The target is a YlxR family protein from an Actinomycetota bacterium, and the sequence used here may be just one domain of it. The site is a mostly helical surface with adjoining loops, where nonpolar side chains lie among glutamates and lysines.

Target sequence: MLKKEPIRTCVGCRQKKPKTKLVRIVKEHKEVIIDDTGKKSGRGAYICLNEKCIEQALRSDSLSRALKCTFDEKTLAAELLKKAGHKNDQTSQGNG

The binder is a nanobody, which starts as: EVQLVESGGGLVQAGGSLRLSCVASGITIDGKILAWYRQPPGNERDWVATILFGVAAYADSVKGRFTVSRDNAKNTLYLQMNSLEPEDTATYYCWDNSNNIWGQGTLVTVSS

Predicted structure:
């Protein structure tokens, strides 16, 4: 019996990482949103919550290509940055 | 050595404006996730705003009133605070995501 976390590829850095170390972004109907539960149906894309990966995704249309749709990438980037900010509220000591 | 030094805090009346500065040394801020946090008296530190390039994100409580920006030539992060409310009273900290480095903080007091 495996209890290992699934591995996913970050659309920013293209590295393979456990799913729990990445943020899932999903197209739900015609909207592109962050999937905090991991349970929303549809094609998902995954990204690390750090400046390099968010920057690469924003510059390269990597999210649009992975999700096969066009959307407002600046608005999504702002949501990712908000999530990174709140993550730091909870984990700032573990970063040191 | 990475250092962040905040300034610009002070006493301001409700409805007023204040601009905070955070001068960085030991890193180039261009291309970095930089953020403002605040700690109200007797409370936990709260996220305020984050910037990466020209993309900014804000806590709901400050959206529309605060603007984060940077001047790469001066290696400085700014927080423009408008329409200040007494609930904005806090020590404001600048933070560098990559190094997990905090500034010393600058106190903002908003009187009613």
């Amino acid at each position: 019996m495996l209890k290992k976390e699934p591995i996913r590829t970050c659309v920013g850095c293209r590295q393979k990482k456990p799913k729990t170390k990445l943020v899932r972004i999903v197209k739900e109907h015609k909207e592109v949103i962050i999937d905090d539960t991991g349970k929303k149906s549809g094609r998902g894309a995954y990204i690390c919550l750090n400046e390099k990966c968010i920057e690469q995704a924003l510059r390269s249309d990597s999210l649009s290509r992975a999700l096969k749709c066009t959307f407002d990438e600046k608005t999504l980037a702002a949501e990712l940055l908000k999530k990174a900010g709140h993550k730091n509220d909870q984990t700032s000591q573990g970063n040191g | 050595e990475v250092q962040l030094v905040e300034s610009g805090g002070g006493l301001v009346q409700a409805g007023g404006s204040l601009r905070l500065s955070c001068v960085a040394s030991g890193i180039t801020i261009d291309g970095k996730i930089l953020a403002w946090y605040r700690q109200p008296p007797g409370n936990e530190r709260d996220w305020v705003a984050t910037i990466l390039f020209g993309v900014a994100a804000y806590a709901d409580s400050v959206k529309g009133r605060f603007t984060v920006s940077r001047d790469n030539a001066k290696n400085t992060l700014y927080l423009q605070m408008n329409s200040l409310e007494p609930e904005d009273t806090a020590t404001y900290y600048c933070w560098d995501n990559s190094n997990n480095i905090w500034g010393q903080g600058t106190l903002v007091t908003v009187s009613s």

Every structure below, and every gain, loss or lack of change in binding, is a computed estimate rather than a measurement. Residues are numbered sequentially along each chain, not by an antibody scheme. Swaps are always in the binder, and each variant is built on and compared with the baseline, the best design so far.

## Variant 1: an amide in CDR1

Q: Binder I33 rests against target E51. What does the polar swap I33->N do?

A: Predicted binding is weaker, so the starting design stays. N33 hydrogen bonds to E51, but binder F53 loses contact with target E55. The new bond probably cannot make up for isoleucine's nonpolar bulk.

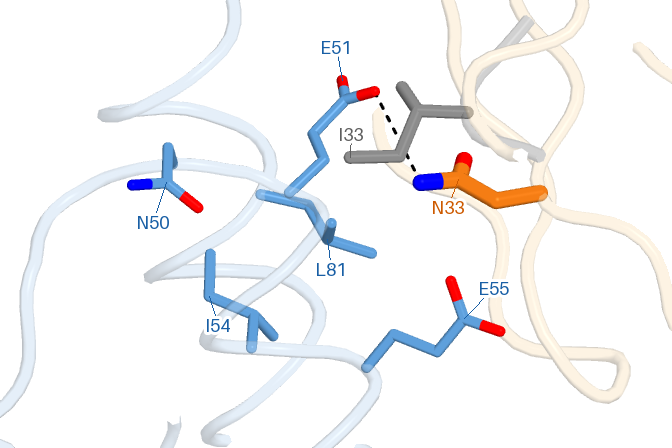
I33->N, with the old side chain in gray, the new one in orange, and target residues including E51 and E55 in blue. The close-ups each come from a single predicted structure, whose polar contacts are dashed; the text follows the consensus of the predictions, so the two can differ.

## Variant 2: a ring in CDR3

Q: Binder N97 only grazes target E51. How does N97->F fare?

A: Predicted binding is stronger, and this becomes the baseline. F97 lies against target L49 and A84, likely covering nonpolar surface that asparagine left unused. Other contacts shift too: binder W102 reaches target N88, while binder W47 loses a backbone hydrogen bond to target D89.

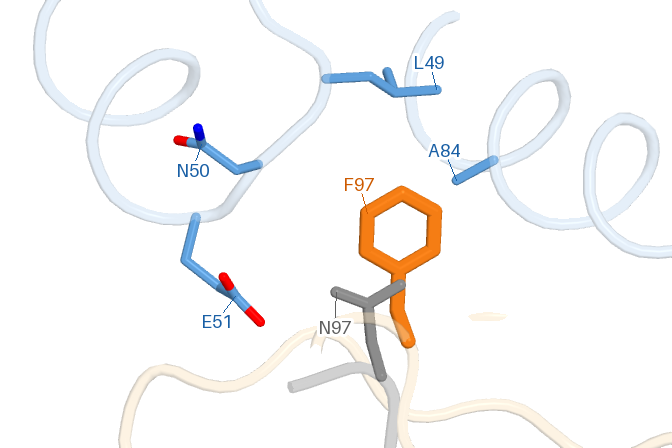
N97->F beside target L49, E51 and A84.

## Variant 3: one more carbon

Q: In CDR2, V55 sits against target A77, A78 and L81. Does V55->I make a difference?

A: Predicted binding is essentially unchanged, and valine stays. Isoleucine meets the same residues, so its extra carbon seems to add little.

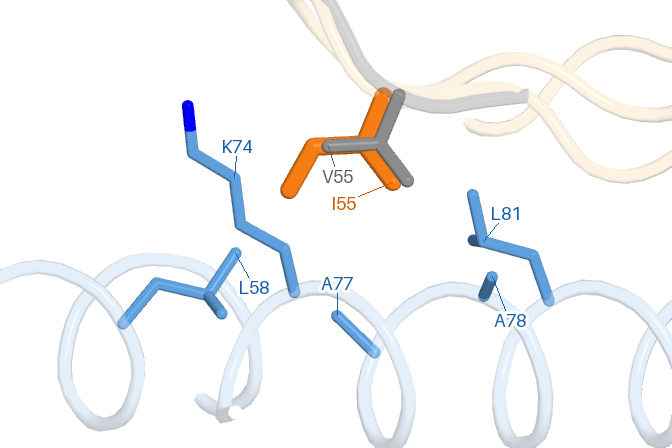
V55->I with target A77, A78 and L81.

## Variant 4: swaps in two loops

Q: CDR2's A57 contacts target A78, L81 and K82. In CDR3, F97 contacts target L49 and A84, and S98 hydrogen bonds to target E51. What happens with A57->K, F97->Y and S98->A together?

A: Predicted binding is far weaker, and none is kept. No reliable bound arrangement emerges, so there are no contacts to read. A long lysine near target K82 or the missing serine hydroxyl could be responsible, but the swaps cannot be separated here.

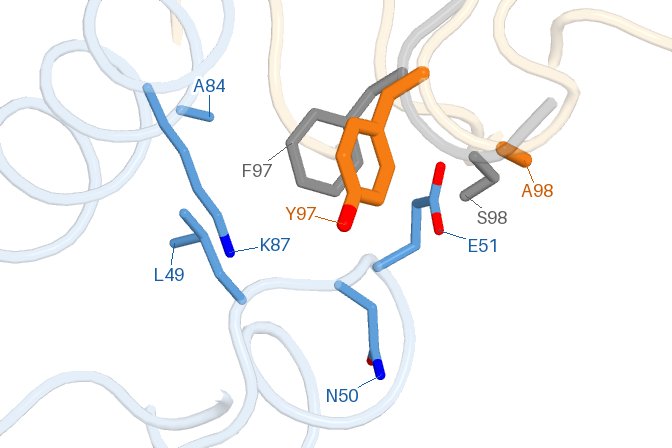
F97->Y and S98->A, laid onto the baseline's pose near target L49, E51 and A84.

## Variant 5: a ring in CDR2

Q: Binder L52 touches target E51, I54 and L81. What comes of L52->F?

A: Predicted binding stays about level, so the baseline keeps leucine. F52 adds contact with target E55, and binder N100 gains a hydrogen bond to target N88, yet these bring no clear benefit.

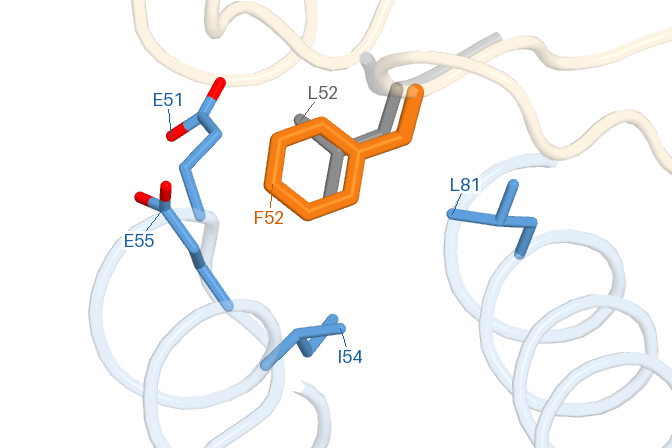
L52->F among target E51, I54, E55 and L81.

## Variant 6: adding a hydroxyl

Q: Binder F97 lies on target L49 and A84. What does F97->Y do by itself?

A: It is predicted to improve binding and joins the baseline. Y97 keeps those contacts, reaches target K87 and hydrogen bonds to the backbone of L49, which likely anchors the ring. This points to the other swaps as the trouble in variant 4.

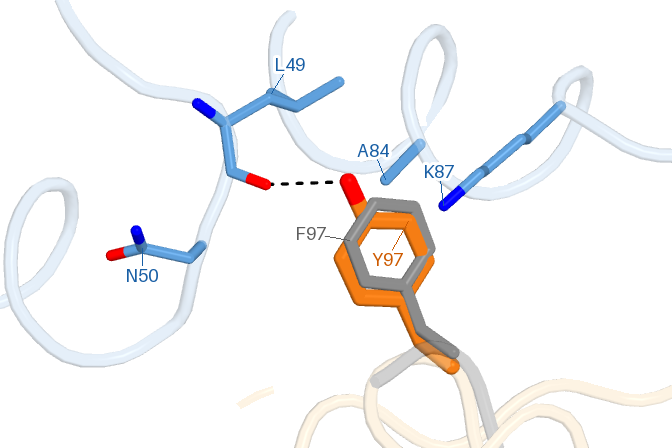
F97->Y with target L49, A84 and K87.

## Variant 7: a ring and two charges

Q: Binder L52 contacts target E51, I54 and L81, while G54 in CDR2 and N99 in CDR3 have no lasting partners. How do L52->F, G54->D and N99->R perform together?

A: Predicted binding is improved, and all three carry forward. F52 adds target E55, D54 forms a salt bridge with target K74, and R99 just brushes target E51. Since L52->F alone was neutral earlier, the salt bridge is a plausible explanation, although no variant isolates it.

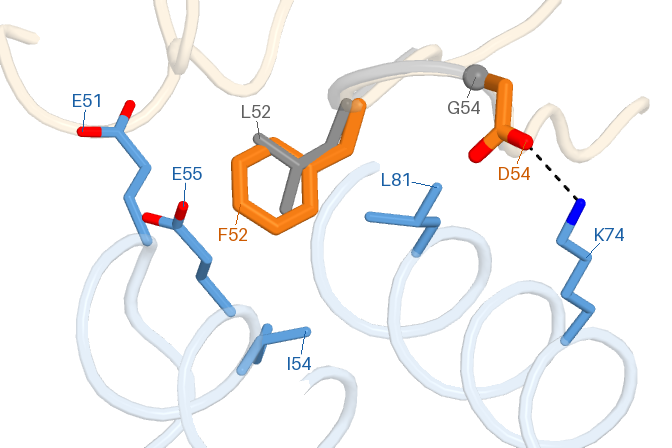
L52->F and G54->D with target I54, E55, K74 and L81.

## Variant 8: proline in CDR2

Q: Binder F53 leans on target E55. What follows from F53->P?

A: Predicted binding is sharply reduced, and the swap is dropped. P53 makes no lasting contact, and neighboring D54 loses its salt bridge to target K74. Proline restricts the backbone, so it may bend the loop away from a useful shape.

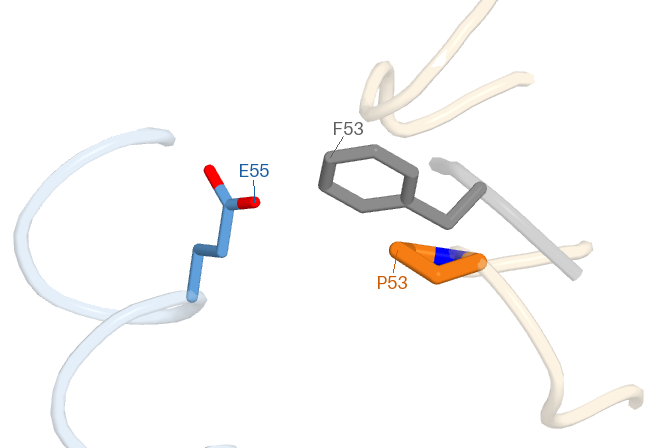
F53->P next to target E55.

## Variant 9: removing a hydroxyl

Q: Binder Y97 touches target L49, A84 and K87 and bonds to the L49 backbone. What does Y97->F do on this baseline?

A: Predicted binding is weaker, so tyrosine stays. Phenylalanine touches the same residues but cannot make the hydrogen bond, supporting the idea that this bond is tyrosine's advantage.

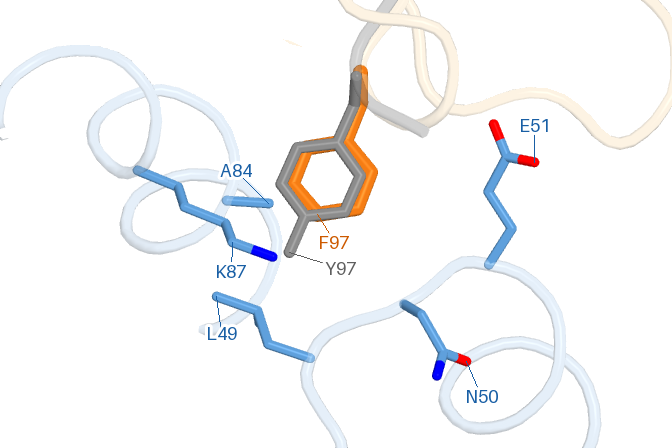
Y97->F beside target L49, A84 and K87.

## Variant 10: histidine in CDR2

Q: Binder F53 rests on target E55. How does F53->H compare?

A: Predicted binding is about the same, and F53 remains. H53 only skims target E55 and R59. Close packing here thus seems dispensable, which suggests that proline's cost came from the backbone.

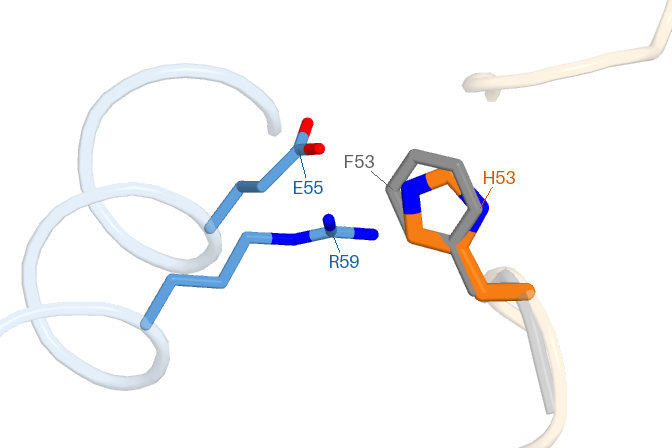
F53->H near target E55 and R59.

## Variant 11: valine in CDR1

Q: Binder I33 now contacts target E51 and L81, with a backbone hydrogen bond to E51. What is the effect of I33->V?

A: The swap is predicted to impair binding and is left behind. V33 keeps the same partners and bond, so the contacts do not explain the loss. As with asparagine, a smaller side chain may fill the space less well.

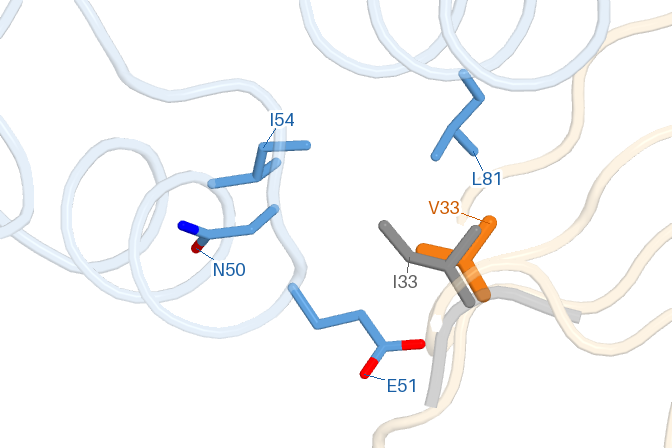
I33->V with target E51, I54 and L81.

## Variant 12: isoleucine at 57

Q: Binder A57 sits against target A78, L81 and K82. Where does A57->I lead?

A: Predicted binding is much weaker, and alanine stays. The variant has no dependable modelled pose. A branched side chain may not fit where alanine's methyl group meets the helix.

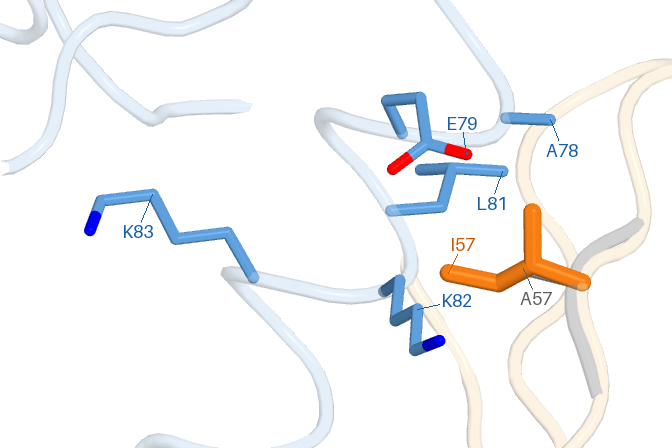
A57->I, laid onto the baseline's pose by target A78, L81 and K82.

## Variant 13: an alanine and two tryptophans

Q: Binder V55 contacts target A77, A78 and L81. Binder Y97 bonds to the target's L49 backbone and touches its A84 and K87, while CDR3's N100 hydrogen bonds to target N88. What about V55->A, Y97->W and N100->W?

A: Predicted binding is greatly reduced, so the baseline stands. A55 hardly reaches the helix, W97 retains L49 and A84 without the hydrogen bond, and W100 trades its bond for contact with target Q93. The salt bridge to target K74 also disappears. Any of these losses could contribute.

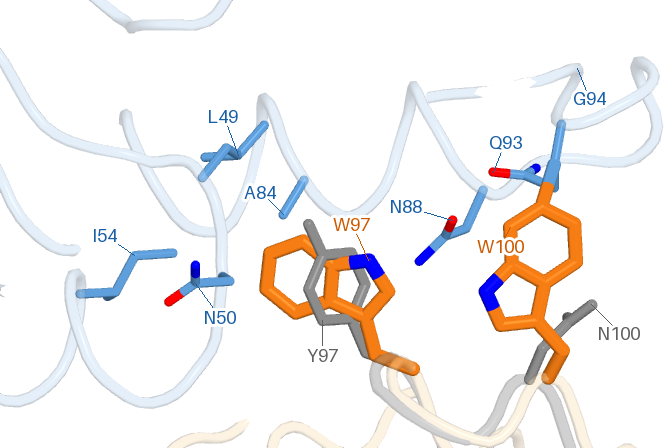
Y97->W and N100->W with target L49, A84, N88 and Q93.

## Variant 14: revisiting position 55

Q: Binder V55 still touches target A77, A78 and L81. With binder F52 and D54 now nearby, what does V55->I do?

A: Again, predicted binding is practically unchanged, and valine is retained. The partners are identical, suggesting that either branched side chain covers this patch adequately.

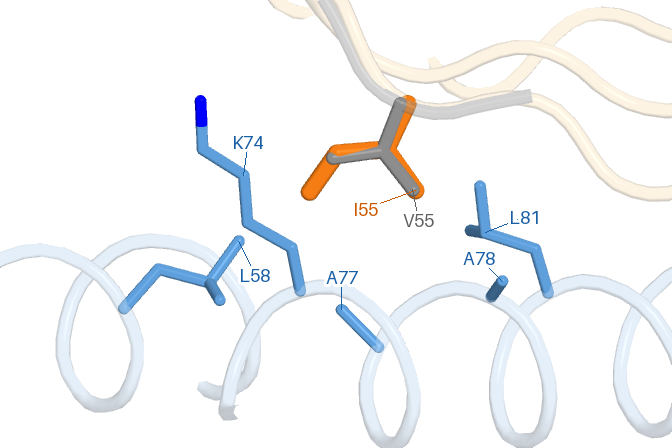
V55->I alongside target K74, A77, A78 and L81.

## Variant 15: leucine at 57

Q: Binder A57 meets target A78, L81 and K82. Leucine branches farther from the backbone than isoleucine does, so how does A57->L fare?

A: It is predicted to impair binding severely and is discarded. No convincing complex emerges. Every larger residue tried here shares that result, although lysine came with other swaps, so limited room is the likely cause.

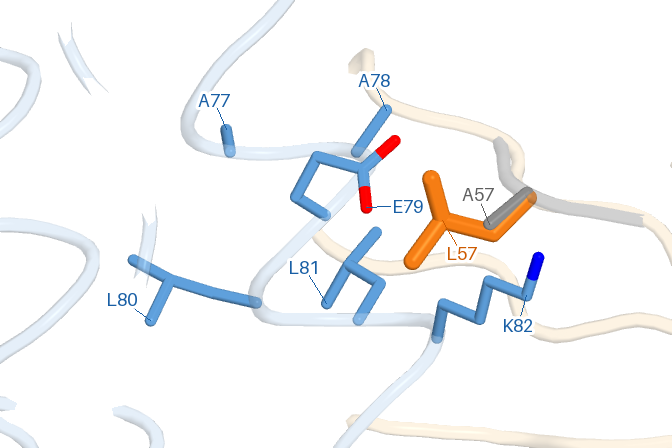
A57->L, laid onto the baseline's pose by target A78, L81 and K82.

## Variant 16: two rings and a threonine

Q: In CDR2, T50 contacts target L81 and I51 grazes it, while CDR3's S98 hydrogen bonds to target E51. What do T50->Y, I51->F and S98->T bring?

A: Predicted binding is far weaker, and none carries forward. Y50 hydrogen bonds to target E51 and N88, but F51 and T98 make no steady contact. The nanobody shifts, breaking the backbone hydrogen bonds between binder I33 and target E51 and between binder Y37 and target G85. Added bulk may displace it, though no single swap can be blamed.

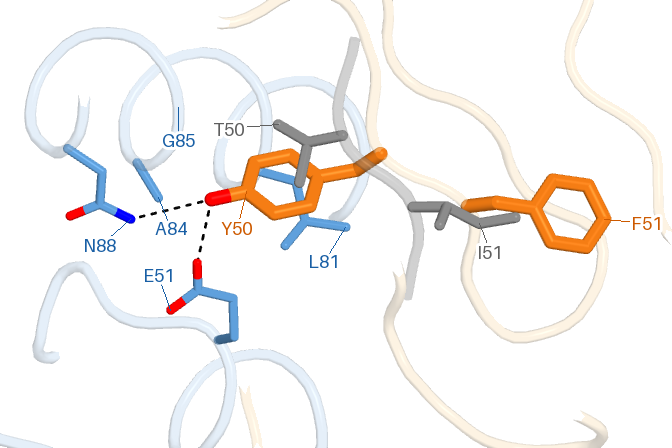
T50->Y and I51->F with target E51, L81, G85 and N88.

## Variant 17: a methyl in CDR1

Q: Binder G31 makes only glancing contact with target E51. Does G31->A matter?

A: Predicted binding is effectively unchanged, and glycine stays. A31 also just brushes E51, probably because it lies at the edge of the interface.

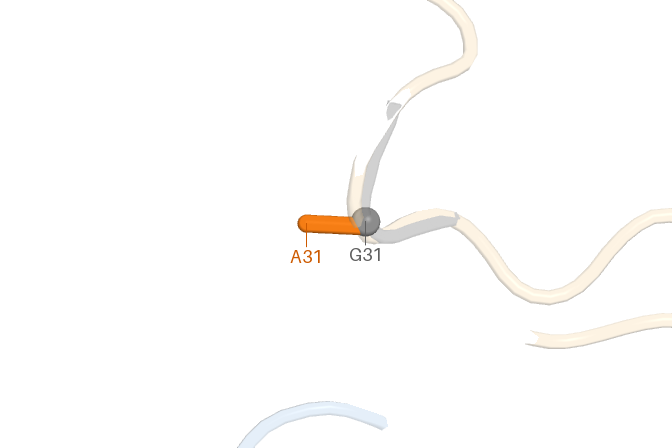
G31->A, with no target residue close enough to be drawn.

## The best design

The best design overall is variant 7, which differs from the start by L52->F, G54->D, N97->Y and N99->R. Its predicted binding is far stronger than the starting design's, and its interface is modelled with moderate confidence.

Its sequence is: EVQLVESGGGLVQAGGSLRLSCVASGITIDGKILAWYRQPPGNERDWVATIFFDVAAYADSVKGRFTVSRDNAKNTLYLQMNSLEPEDTATYYCWDYSRNIWGQGTLVTVSS

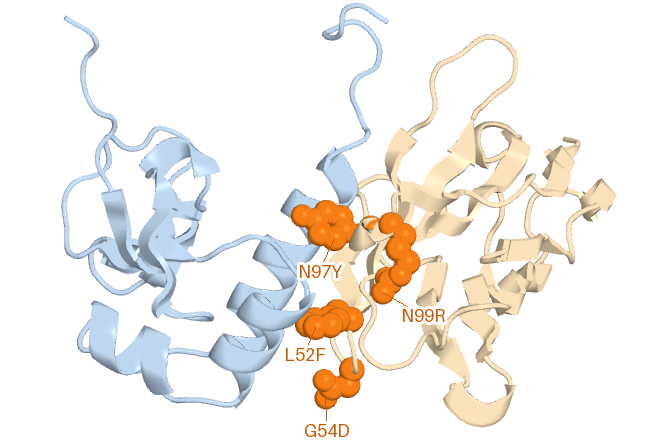
The final complex, with the target in pale blue, the binder in pale orange and side chains that differ from the start as orange spheres.

## What this target wants

The predictions most clearly favor tyrosine at binder position 97, with its ring on target L49 and A84 and a hydrogen bond to the L49 backbone. Around target L81, they favor nonpolar binder side chains of the right size: isoleucine at 33, leucine or phenylalanine at 52, valine or isoleucine at 55, and a small alanine at 57.

Polar contacts surround that patch. In the favored design, binder D54, S98 and N100 pair with target K74, E51 and N88 respectively, though none is tested alone. The binder's framework residues Y37 and W47, never swapped, cover the surface around target G85.

The predictions argue against larger side chains at binder position 57, proline at 53, and asparagine or valine at 33. They also suggest caution with several bulky swaps at once, since the new contacts can come at the cost of established ones.